The target is a glycosyltransferase from Citrobacter freundii, or possibly one domain of it: MNQDIHVDVILAAHNGAKFIQQQIFSILEQSHTALNLIVTDDGSSDGTVDLIHNISKQDPRVSCHVCNNAAGVVKNFNNGIQFSTADYILFCDQDDVWEKDKIELMLNEIREQEIINGEKVPCLGFSNLRIVDENLNLINDDFYNYSKLDPNNNLALNYLTWRSSVYGCTVIMNSILLKMAGMVPEHIAMHDHWYAFQAARSGKIFYMARPLVNYRQHSANVVGAQQRSTFAR

The starting binder is a 79-residue miniprotein: MYENFSEGQMDALIPIFKAIKKIAQALIDILQDIDDNDDGDDEARARRKYLKDRLYNLKAIAQFEIKEIRQEQEARRRQ

Folding the sequences together gives this model.
């Protein structure tokens, strides 16, 4: 039943040649096969676009959209969002690896939430993560516990007014939320915070305790990730 | 949604949200001025960046509420 429901996965890329192919394949090999992978590229210079184009020749579910005027991660995601037409949208970073059943599990849950709360209600779900090193060796299998964050804080509008620990790579949302919230406004630092806030304001947020993303730590993101966790506390 | 709000309530909320935007921008400007004069204390600069990011989010929230109010007001004029 849900296997026929199309989802859009929006993957933001910038100089991702080292990890992006593994990330893309973790999406294409999902147990839920009815998907479009919309890759939006922020002017890569390291062969990232060539890698994506080669993959798109082999799998028609993949498209690549180079953003000629992007100035950061939010504008890059907005460039990809404009091509989305599915009823469900997921966000994707270029350097992770998704669990094989991530889309299936998240789609099943958001549809259950829609049955409970109403089909016209904006809805966003997020999951836990595993922390892995550059070679995918496990560092910790429970990101929120390891980071000393309570994911249930993200269910409260007053918490989300100022802070968030919703990670975009763990998000599924319905198109009702996307249409209501619109594109991420200029100067917003994080797209995931914007949509989480809008879901809490006007709809429903739910948490899935299962770690559905293998979140890769490498030198480029270690300091930022520690600071984000500290501030979200 | 503002569809359950009176015209008077909506008219009163608009300047409140506009004031929130102005206060957030003033705080952003102060933090930016500190950054422009900072000798490279990286931890403090990262803290100020985090605060600026939160203040930009607050501006966007206030602007979204103004837009939602304006859309409801316009919809009522068309009826």
């Amino acid at each position: 039943m849900n296997q026929d429901i199309h989802v859009d996965v929006i993957l933001a890329a910038h100089n991702g040649a080292k990890f992006i192919q593994q990330q893309i394949f973790s999406i294409l090999e999902q147990s839920h096969t009815a998907l479009n992978l919309i890759v939006t590229d922020d002017g890569s210079s390291d062969g990232t676009v060539d890698l994506i184009h080669n993959i798109s020749k082999q799998d028609p579910r993949v498209s690549c959209h180079v953003c000629n005027n992007a100035a950061g991660v939010v504008k890059n995601f907005n460039n990809g969002i404009q091509f989305s037409t599915a009823d469900y949208i997921l966000f994707c970073d270029q350097d992770d690896v998704w669990e094989k059943d991530k889309i299936e599990l998240m789609l099943n849950e958001i549809r259950e939430q829609e049955i409970i709360n109403g089909e016209k209600v904006p809805c966003l779900g997020f999951s836990n993560l595993r922390i892995v090193d550059e070679n995918l060796n496990l560092i910790n299998d429970d990101f929120y516990n390891y980071s000393k964050l309570d994911p249930n804080n993200n269910l409260a509008l007053n918490y989300l007014t100022w802070r968030s620990s919703v990670y975009g790579c763990t998000v599924i949302m319905n198109s009702i939320l996307l249409k209501m919230a619109g594109m991420v406004p200029e100067h917003i630092a994080m797209h995931d915070h914007w949509y989480a806030f809008q879901a809490a304001r006007s709809g429903k947020i739910f948490y899935m305790a299962r770690p559905l993303v293998n979140y890769r730590q490498h030198s480029a993101n270690v300091v930022g990730a520690q600071q984000r966790s500290t501030f979200a506390r | 949604m503002y569809e359950n709000f009176s015209e008077g309530q909506m008219d009163a909320l608009i300047p409140i949200f506009k004031a929130i935007k102005k206060i957030a921008q003033a705080l952003i400007d102060i933090l930016q001025d500190i950054d422009d004069n900072d000798d490279g204390d990286d931890e403090a600069r990262a803290r100020r960046k985090y605060l600026k990011d939160r203040l930009y989010n607050l501006k966007a929230i206030a602007q979204f509420e103004i837009k939602e109010i304006r859309q409801e007001q316009e919809a009522r004029r068309r009826q």

All structures and binding effects described here come from computation, not from experiment.

The binder lays its second helix across a patch of target helices and loops. At one end, binder Arg47 and Tyr50 rest on target Phe231. In the middle, binder Arg54 and Leu55 contact target Trp162, while binder Asn57 touches Ile188 and hydrogen bonds to His193. At the other end, binder Ile61 and Phe64 meet a largely aromatic surface around Trp194 and Phe197, and binder Glu65 pairs with Arg201. Throughout, residues numbered below 80 are the binder's and those above 150 are the target's. Each variant is compared with the parent sequence, the best design up to that point.

## Variant 1: positions 47 and 51

Two substitutions are made, arginine 47 to tyrosine and leucine 51 to arginine. The predicted outcome for binding is a steep decline. In the parent, Arg47 rests on target Phe231 and Leu51 grazes Trp162. The variant cannot be placed reliably on the target, so its contacts offer no explanation.

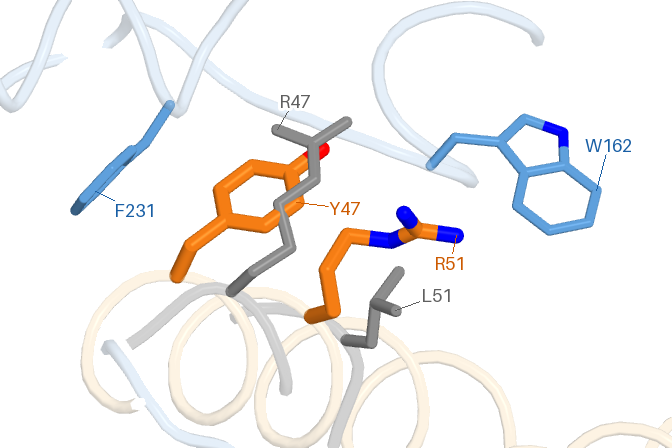
Arginine 47 to tyrosine and leucine 51 to arginine near target Trp162 and Phe231, with old side chains gray, new ones orange and target residues blue. Dashes in these pictures mark polar contacts in a single prediction; the description keeps to bonds found in a majority of the models.

## Variant 2: positions 46 and 47

Changing alanine 46 to glutamine and arginine 47 to methionine is likely to be neutral for binding. Gln46 forms a backbone hydrogen bond with target Gln227, which alanine only brushed. Met47 lies against Phe231 as arginine did, suggesting that this contact needs no charge. The parent is kept.

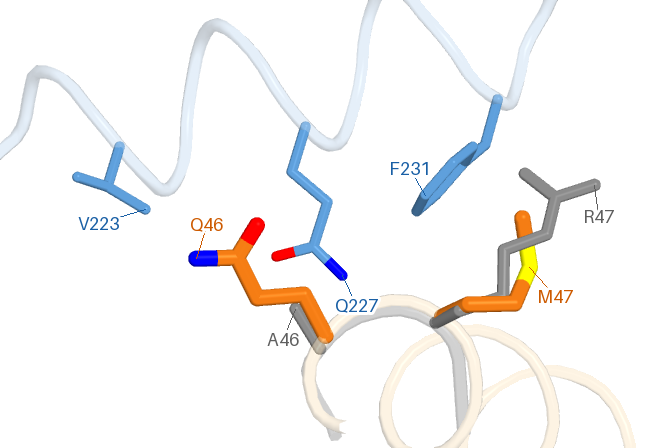
Alanine 46 to glutamine and arginine 47 to methionine, with target Val223, Gln227 and Phe231.

## Variant 3: positions 50, 55, 57 and 61

For tyrosine 50 to phenylalanine, leucine 55 to alanine, asparagine 57 to isoleucine and isoleucine 61 to valine, predicted binding is much lower. No dependable complex emerges. The substitutions remove polar groups from residues that hydrogen bond to the target's Phe231 backbone and His193, and shorten the side chains touching Trp162 and Phe197. Any of these losses could be responsible.

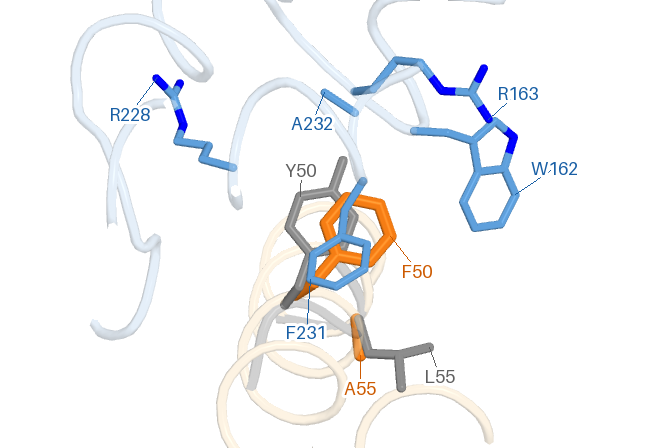
Tyrosine 50 to phenylalanine and leucine 55 to alanine, with target Trp162, Arg163 and Phe231.

## Variant 4: positions 57 and 68

Changing asparagine 57 to aspartate and glutamate 68 to arginine badly hurts predicted binding. The binder's position becomes uncertain. Glu68 lies just within reach of target Arg201, so an arginine there may be repelled, but that effect cannot be separated from the new charge beside His193.

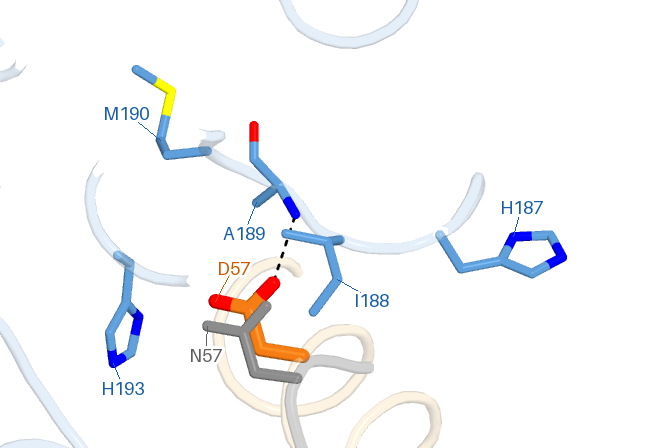
Asparagine 57 to aspartate, with target Ile188, Ala189, Met190 and His193.

## Variant 5: positions 46, 50, 61 and 68

This variant combines alanine 46 to valine, tyrosine 50 to leucine, isoleucine 61 to lysine and glutamate 68 to methionine; the computed verdict is strongly detrimental. Again no binding arrangement is convincing. Plausible costs include losing Tyr50's hydrogen bond and putting a charge where Ile61 meets the nonpolar ring of target Phe197.

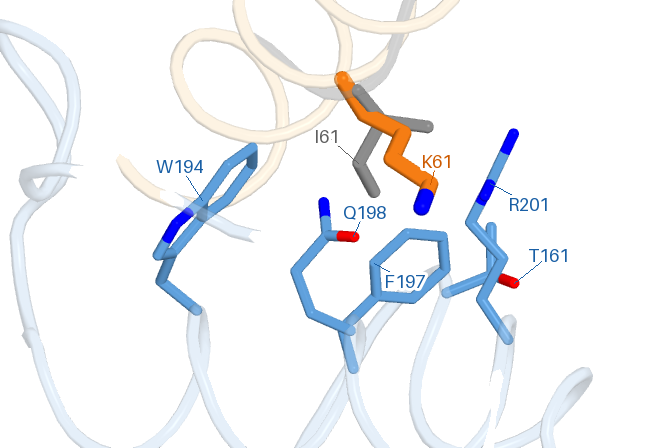
Isoleucine 61 to lysine, laid onto the parent's pose, with target Thr161, Trp194, Phe197 and Arg201.

## Variant 6: positions 53, 54, 56 and 57

The substitutions are aspartate 53 to asparagine, arginine 54 to glutamine, tyrosine 56 to lysine and asparagine 57 to aspartate. The predicted outcome is a large gain of affinity. The binder shifts on the target. Asp57 retains asparagine's contacts with Ile188 and His193, and now also nestles against Ala189 and Met190, hydrogen bonding to the backbone of both. A carboxylate is well suited to accepting bonds from a loop's backbone NH groups.

Gln54 contacts target Arg163 in place of Trp162, perhaps relieving repulsion between two arginines. Lys56 lies against Ala189, whereas tyrosine touched His187, and Asn53 reaches Met190 as well as Ala189. Leu58 takes over from Leu55 at Trp162, and Tyr50 releases the Phe231 backbone.

No single substitution can take the credit. Asp57 also appeared in variant 4, so its effect evidently depends on the accompanying changes. This variant becomes the parent sequence.

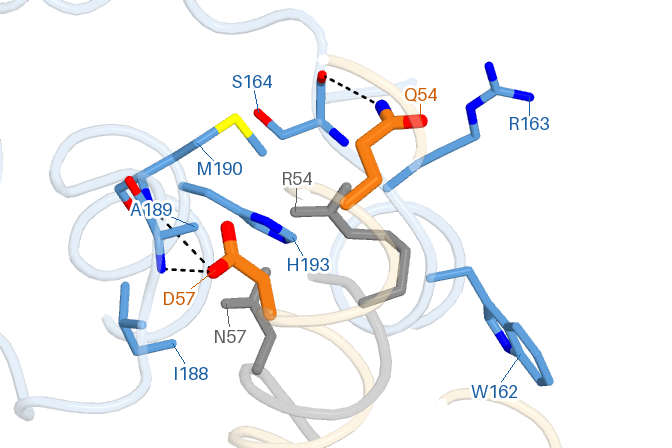
Asparagine 57 to aspartate and arginine 54 to glutamine, with target Trp162, Arg163, Ala189, Met190 and His193.

## Variant 7: position 53

One substitution is made, asparagine 53 back to aspartate. The predicted outcome for binding is an improvement. Both residues touch target Ala189 and Met190, so the contacts do not explain the gain, although a longer-range effect of the charge is possible. Asp53 is carried forward in the new parent sequence.

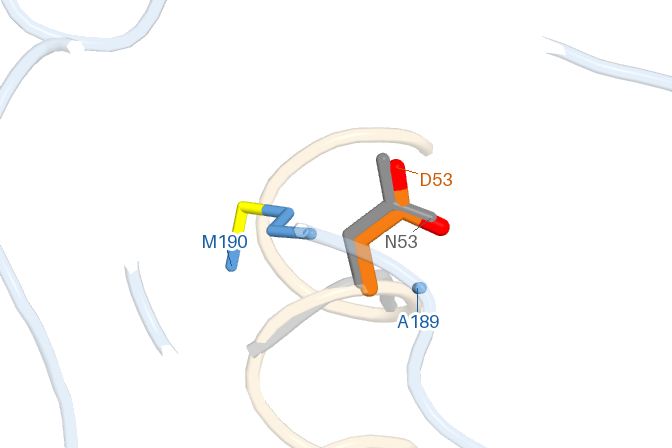
Asparagine 53 to aspartate, with target Ala189 and Met190.

## Variant 8: positions 53 and 67

Changing aspartate 53 to asparagine and lysine 67 to aspartate is likely to leave binding about the same. Position 53 keeps its neighbors, neither residue at 67 has a lasting target contact, and Gln54 gains contacts with target Met190 and the Ser164 backbone. Since asparagine alone was less favorable, Asp67 may compensate, perhaps through overall charge. The parent is kept.

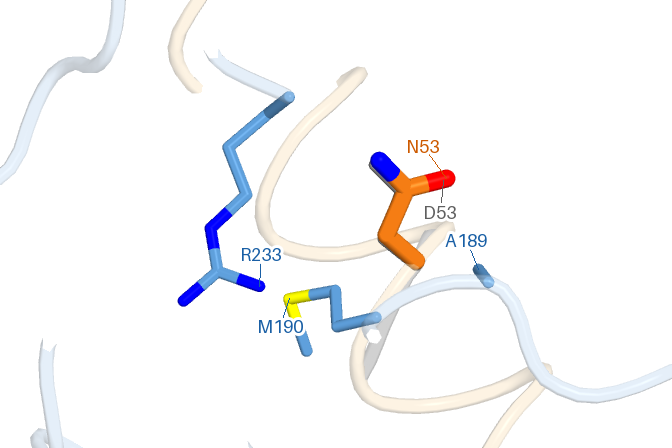
Aspartate 53 to asparagine, with target Ala189, Met190 and Arg233.

## Variant 9: positions 1, 43, 54 and 64

For methionine 1 to leucine, glutamate 43 to tyrosine, glutamine 54 to glutamate and phenylalanine 64 to tryptophan, predicted binding is much lower. Leu1 still touches target Arg201, and position 43 moves from Val222 to Val223. Glu54 gains a salt bridge with Arg163, and Trp64 adds Gln198 to its neighbors. However, Asp57 loses its bond to the Met190 backbone and Glu68 loses the salt bridge it makes with Arg201 in the parent. The new contacts may come at the expense of more valuable ones.

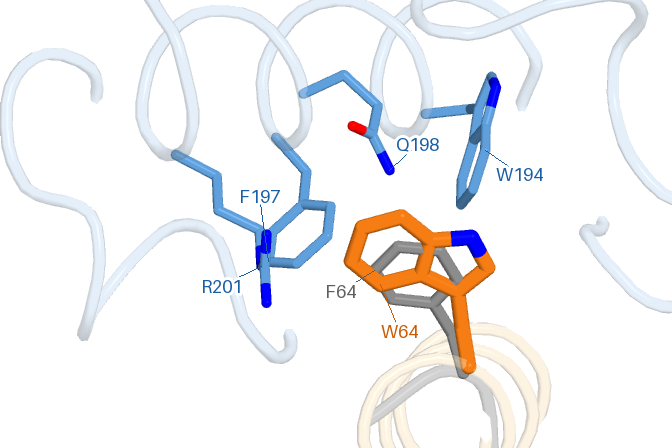
Phenylalanine 64 to tryptophan, with target Trp194, Phe197, Gln198 and Arg201.

## Variant 10: positions 2 and 65

Changing tyrosine 2 to phenylalanine and glutamate 65 to leucine greatly weakens predicted binding. Position 2 loses only a marginal contact with target Arg201. Leu65 settles against Phe197 but cannot replace glutamate's salt bridge to Arg201, and Leu58 leaves Thr161. The missing ion pair is the likelier cause, though it is not tested alone here.

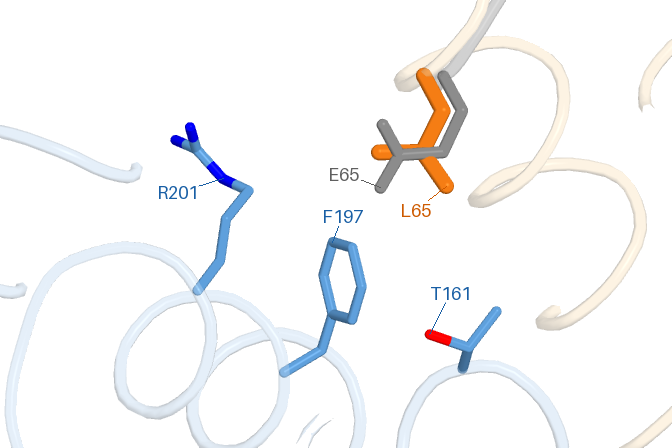
Glutamate 65 to leucine, with target Thr161, Phe197 and Arg201.

## Variant 11: positions 50 and 68

This variant pairs tyrosine 50 to histidine with glutamate 68 to aspartate; the computed verdict is highly unfavorable. In the parent, Tyr50 touches target Met190 and hydrogen bonds to the Ser164 backbone, while Glu68 pairs with Arg201. Both replacements are shorter and may fall short of these partners, but the complex is too uncertain to tell.

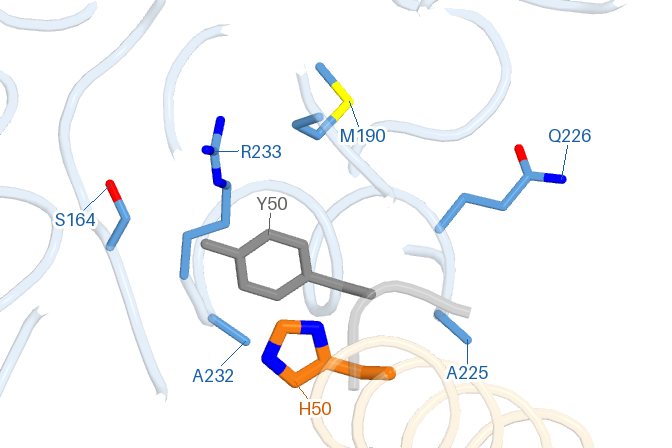
Tyrosine 50 to histidine, with target Ser164 and Met190.

## Variant 12: position 47

The substitution is arginine 47 to tyrosine. The predicted outcome is a loss of affinity. Arg47 has no stable target contact in this parent, whereas tyrosine lies against Gln227 and Phe231 and hydrogen bonds to the Phe231 backbone. Gln54 also gains contacts with Arg163, Ser164 and Met190. These additions leave the decline unexplained, and show that more contacts need not mean a better design.

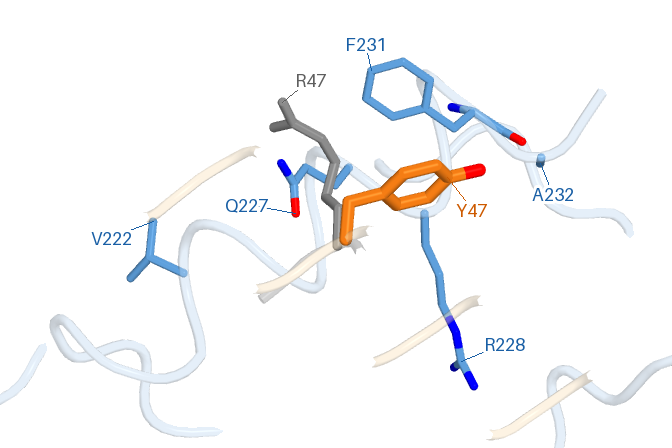
Arginine 47 to tyrosine, with target Gln227, Arg228 and Phe231.

## Variant 13: positions 2 and 64

Two substitutions are made, tyrosine 2 to tryptophan and phenylalanine 64 to methionine. The predicted outcome for binding is a sharp decline. Position 2 still only skims target Arg201. Met64 keeps phenylalanine's neighbors, Trp194, Phe197 and Arg201, but Ile61 loses touch with Thr161. A flexible chain may fit this surface less well than a phenyl ring, although Trp2 could also contribute.

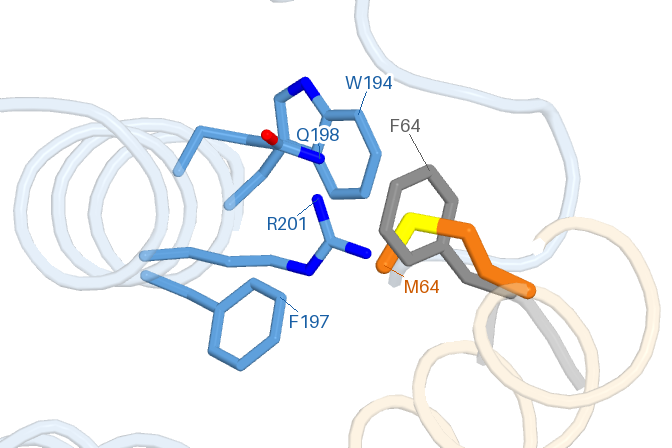
Phenylalanine 64 to methionine, with target Trp194, Phe197 and Arg201.

## Variant 14: positions 54 and 60

Changing glutamine 54 to aspartate and alanine 60 to glutamine is likely to be very detrimental to binding. The variant finds no reliable seat on the target. Gln54 makes only light contact in the parent, but Ala60 sits against target His187 and Ile188, where a longer side chain may not fit. An acid at 54, also present in variant 9, is another suspect.

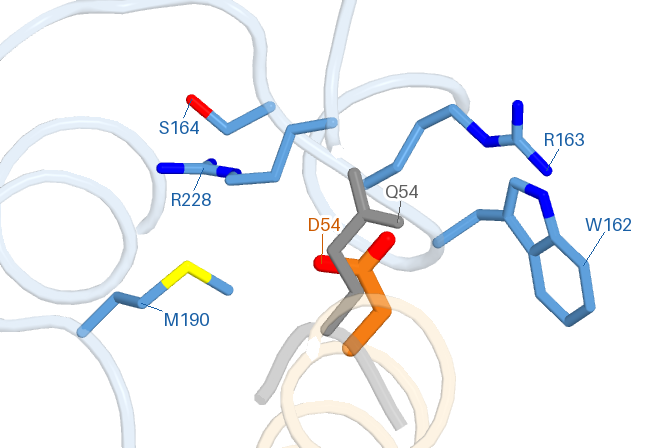
Glutamine 54 to aspartate, with target Trp162, Arg163, Ser164 and Met190.

## Variant 15: position 57

For aspartate 57 to isoleucine, predicted binding is far lower. Isoleucine still touches target Ile188, Met190 and His193, but the hydrogen bonds to His193 and to the Ala189 and Met190 backbone all disappear. Lys56, Leu58 and Ala60 lose contacts too. This lone substitution suggests that Asp57's polar bonds hold the helix in place in a way that nonpolar packing cannot.

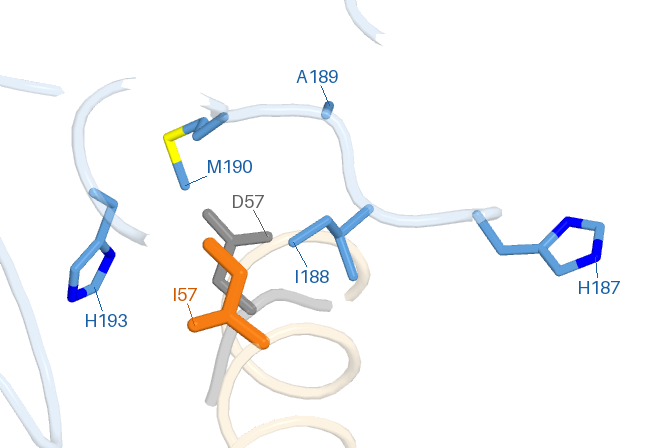
Aspartate 57 to isoleucine, with target Ile188, Ala189, Met190 and His193.

## Variant 16: position 65

The glutamate 65 to tyrosine substitution hurts predicted binding. Tyrosine hydrogen bonds to target Thr161 and leans on Phe197, but the Arg201 salt bridge is gone, as is Asp57's bond to the Met190 backbone. Together with variant 10, this suggests that position 65 is better spent on an ion pair than on extra packing.

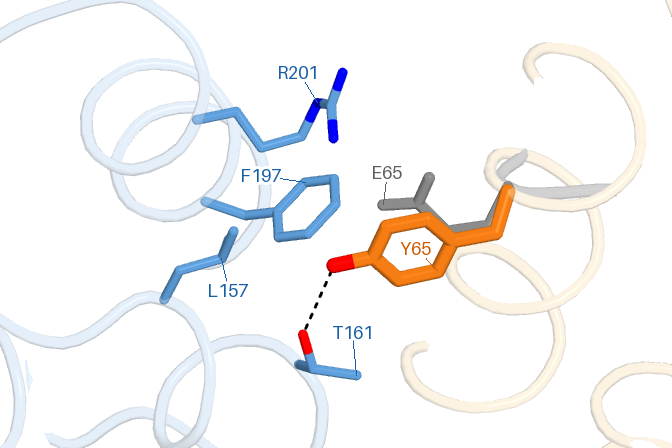
Glutamate 65 to tyrosine, with target Thr161, Phe197 and Arg201.

## Variant 17: positions 47 and 51

This variant combines arginine 47 to tyrosine with leucine 51 to glutamate; the computed verdict is beneficial. Neither original residue holds a target contact in the parent. Tyr47 now just brushes Val223, while Glu51 forms a salt bridge with Arg163. Variant 12 carried Tyr47 alone, gained the same Gln54 contacts seen here, and fared worse than the same parent. The advantage therefore traces to Glu51, at least alongside Tyr47, and probably to its ion pair. Arginine at 51 in variant 1 may have been repelled by Arg163, though that parent differed. Both substitutions are kept.

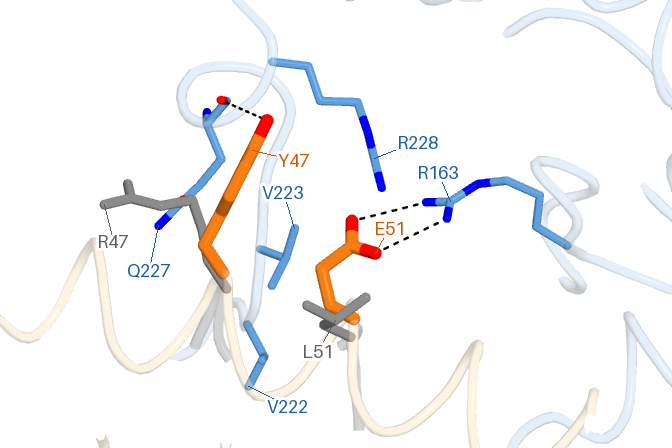
Arginine 47 to tyrosine and leucine 51 to glutamate, with target Arg163 and Val223.

## What the target wants from a binder

Variant 17 is the best design overall: MYENFSEGQMDALIPIFKAIKKIAQALIDILQDIDDNDDGDDEARAYRKYEKDQLKDLKAIAQFEIKEIRQEQEARRRQ

It differs from the start by Tyr47, Glu51, Gln54, Lys56 and Asp57. Its predicted binding is far better, and its interface is modelled with confidence.

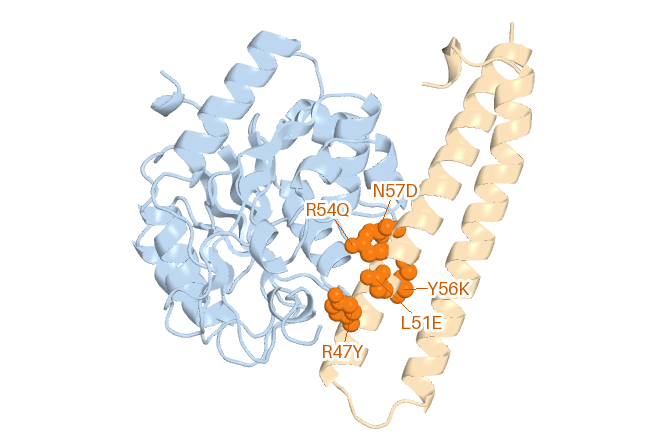
The final complex, with the target pale blue, the binder pale orange and the side chains that differ from the start as orange spheres.

The predictions favor a helix anchored by aspartate at binder position 57, bonded to target His193 and the backbone of Ala189 and Met190. They also favor glutamates facing the target's arginines, Glu51 at Arg163 and Glu65 at Arg201, and aspartate over asparagine at 53. Single substitutions or close comparisons support these choices.

Other preferences rest on combined substitutions and are less certain. They include a second glutamate for Arg201 at 68, phenylalanine at 64 and isoleucine at 61 against the Trp194 and Phe197 surface, a small alanine at 60 beside His187 and Ile188, tyrosine at 50 and neutral glutamine at 54.

The predictions argue against trading the polar bonds at 57 or 65 for packing, and more tentatively against positive charges facing Arg163 or Arg201. Extra bulk or an extra salt bridge is best avoided when it costs Asp57 part of its hold on the target loop.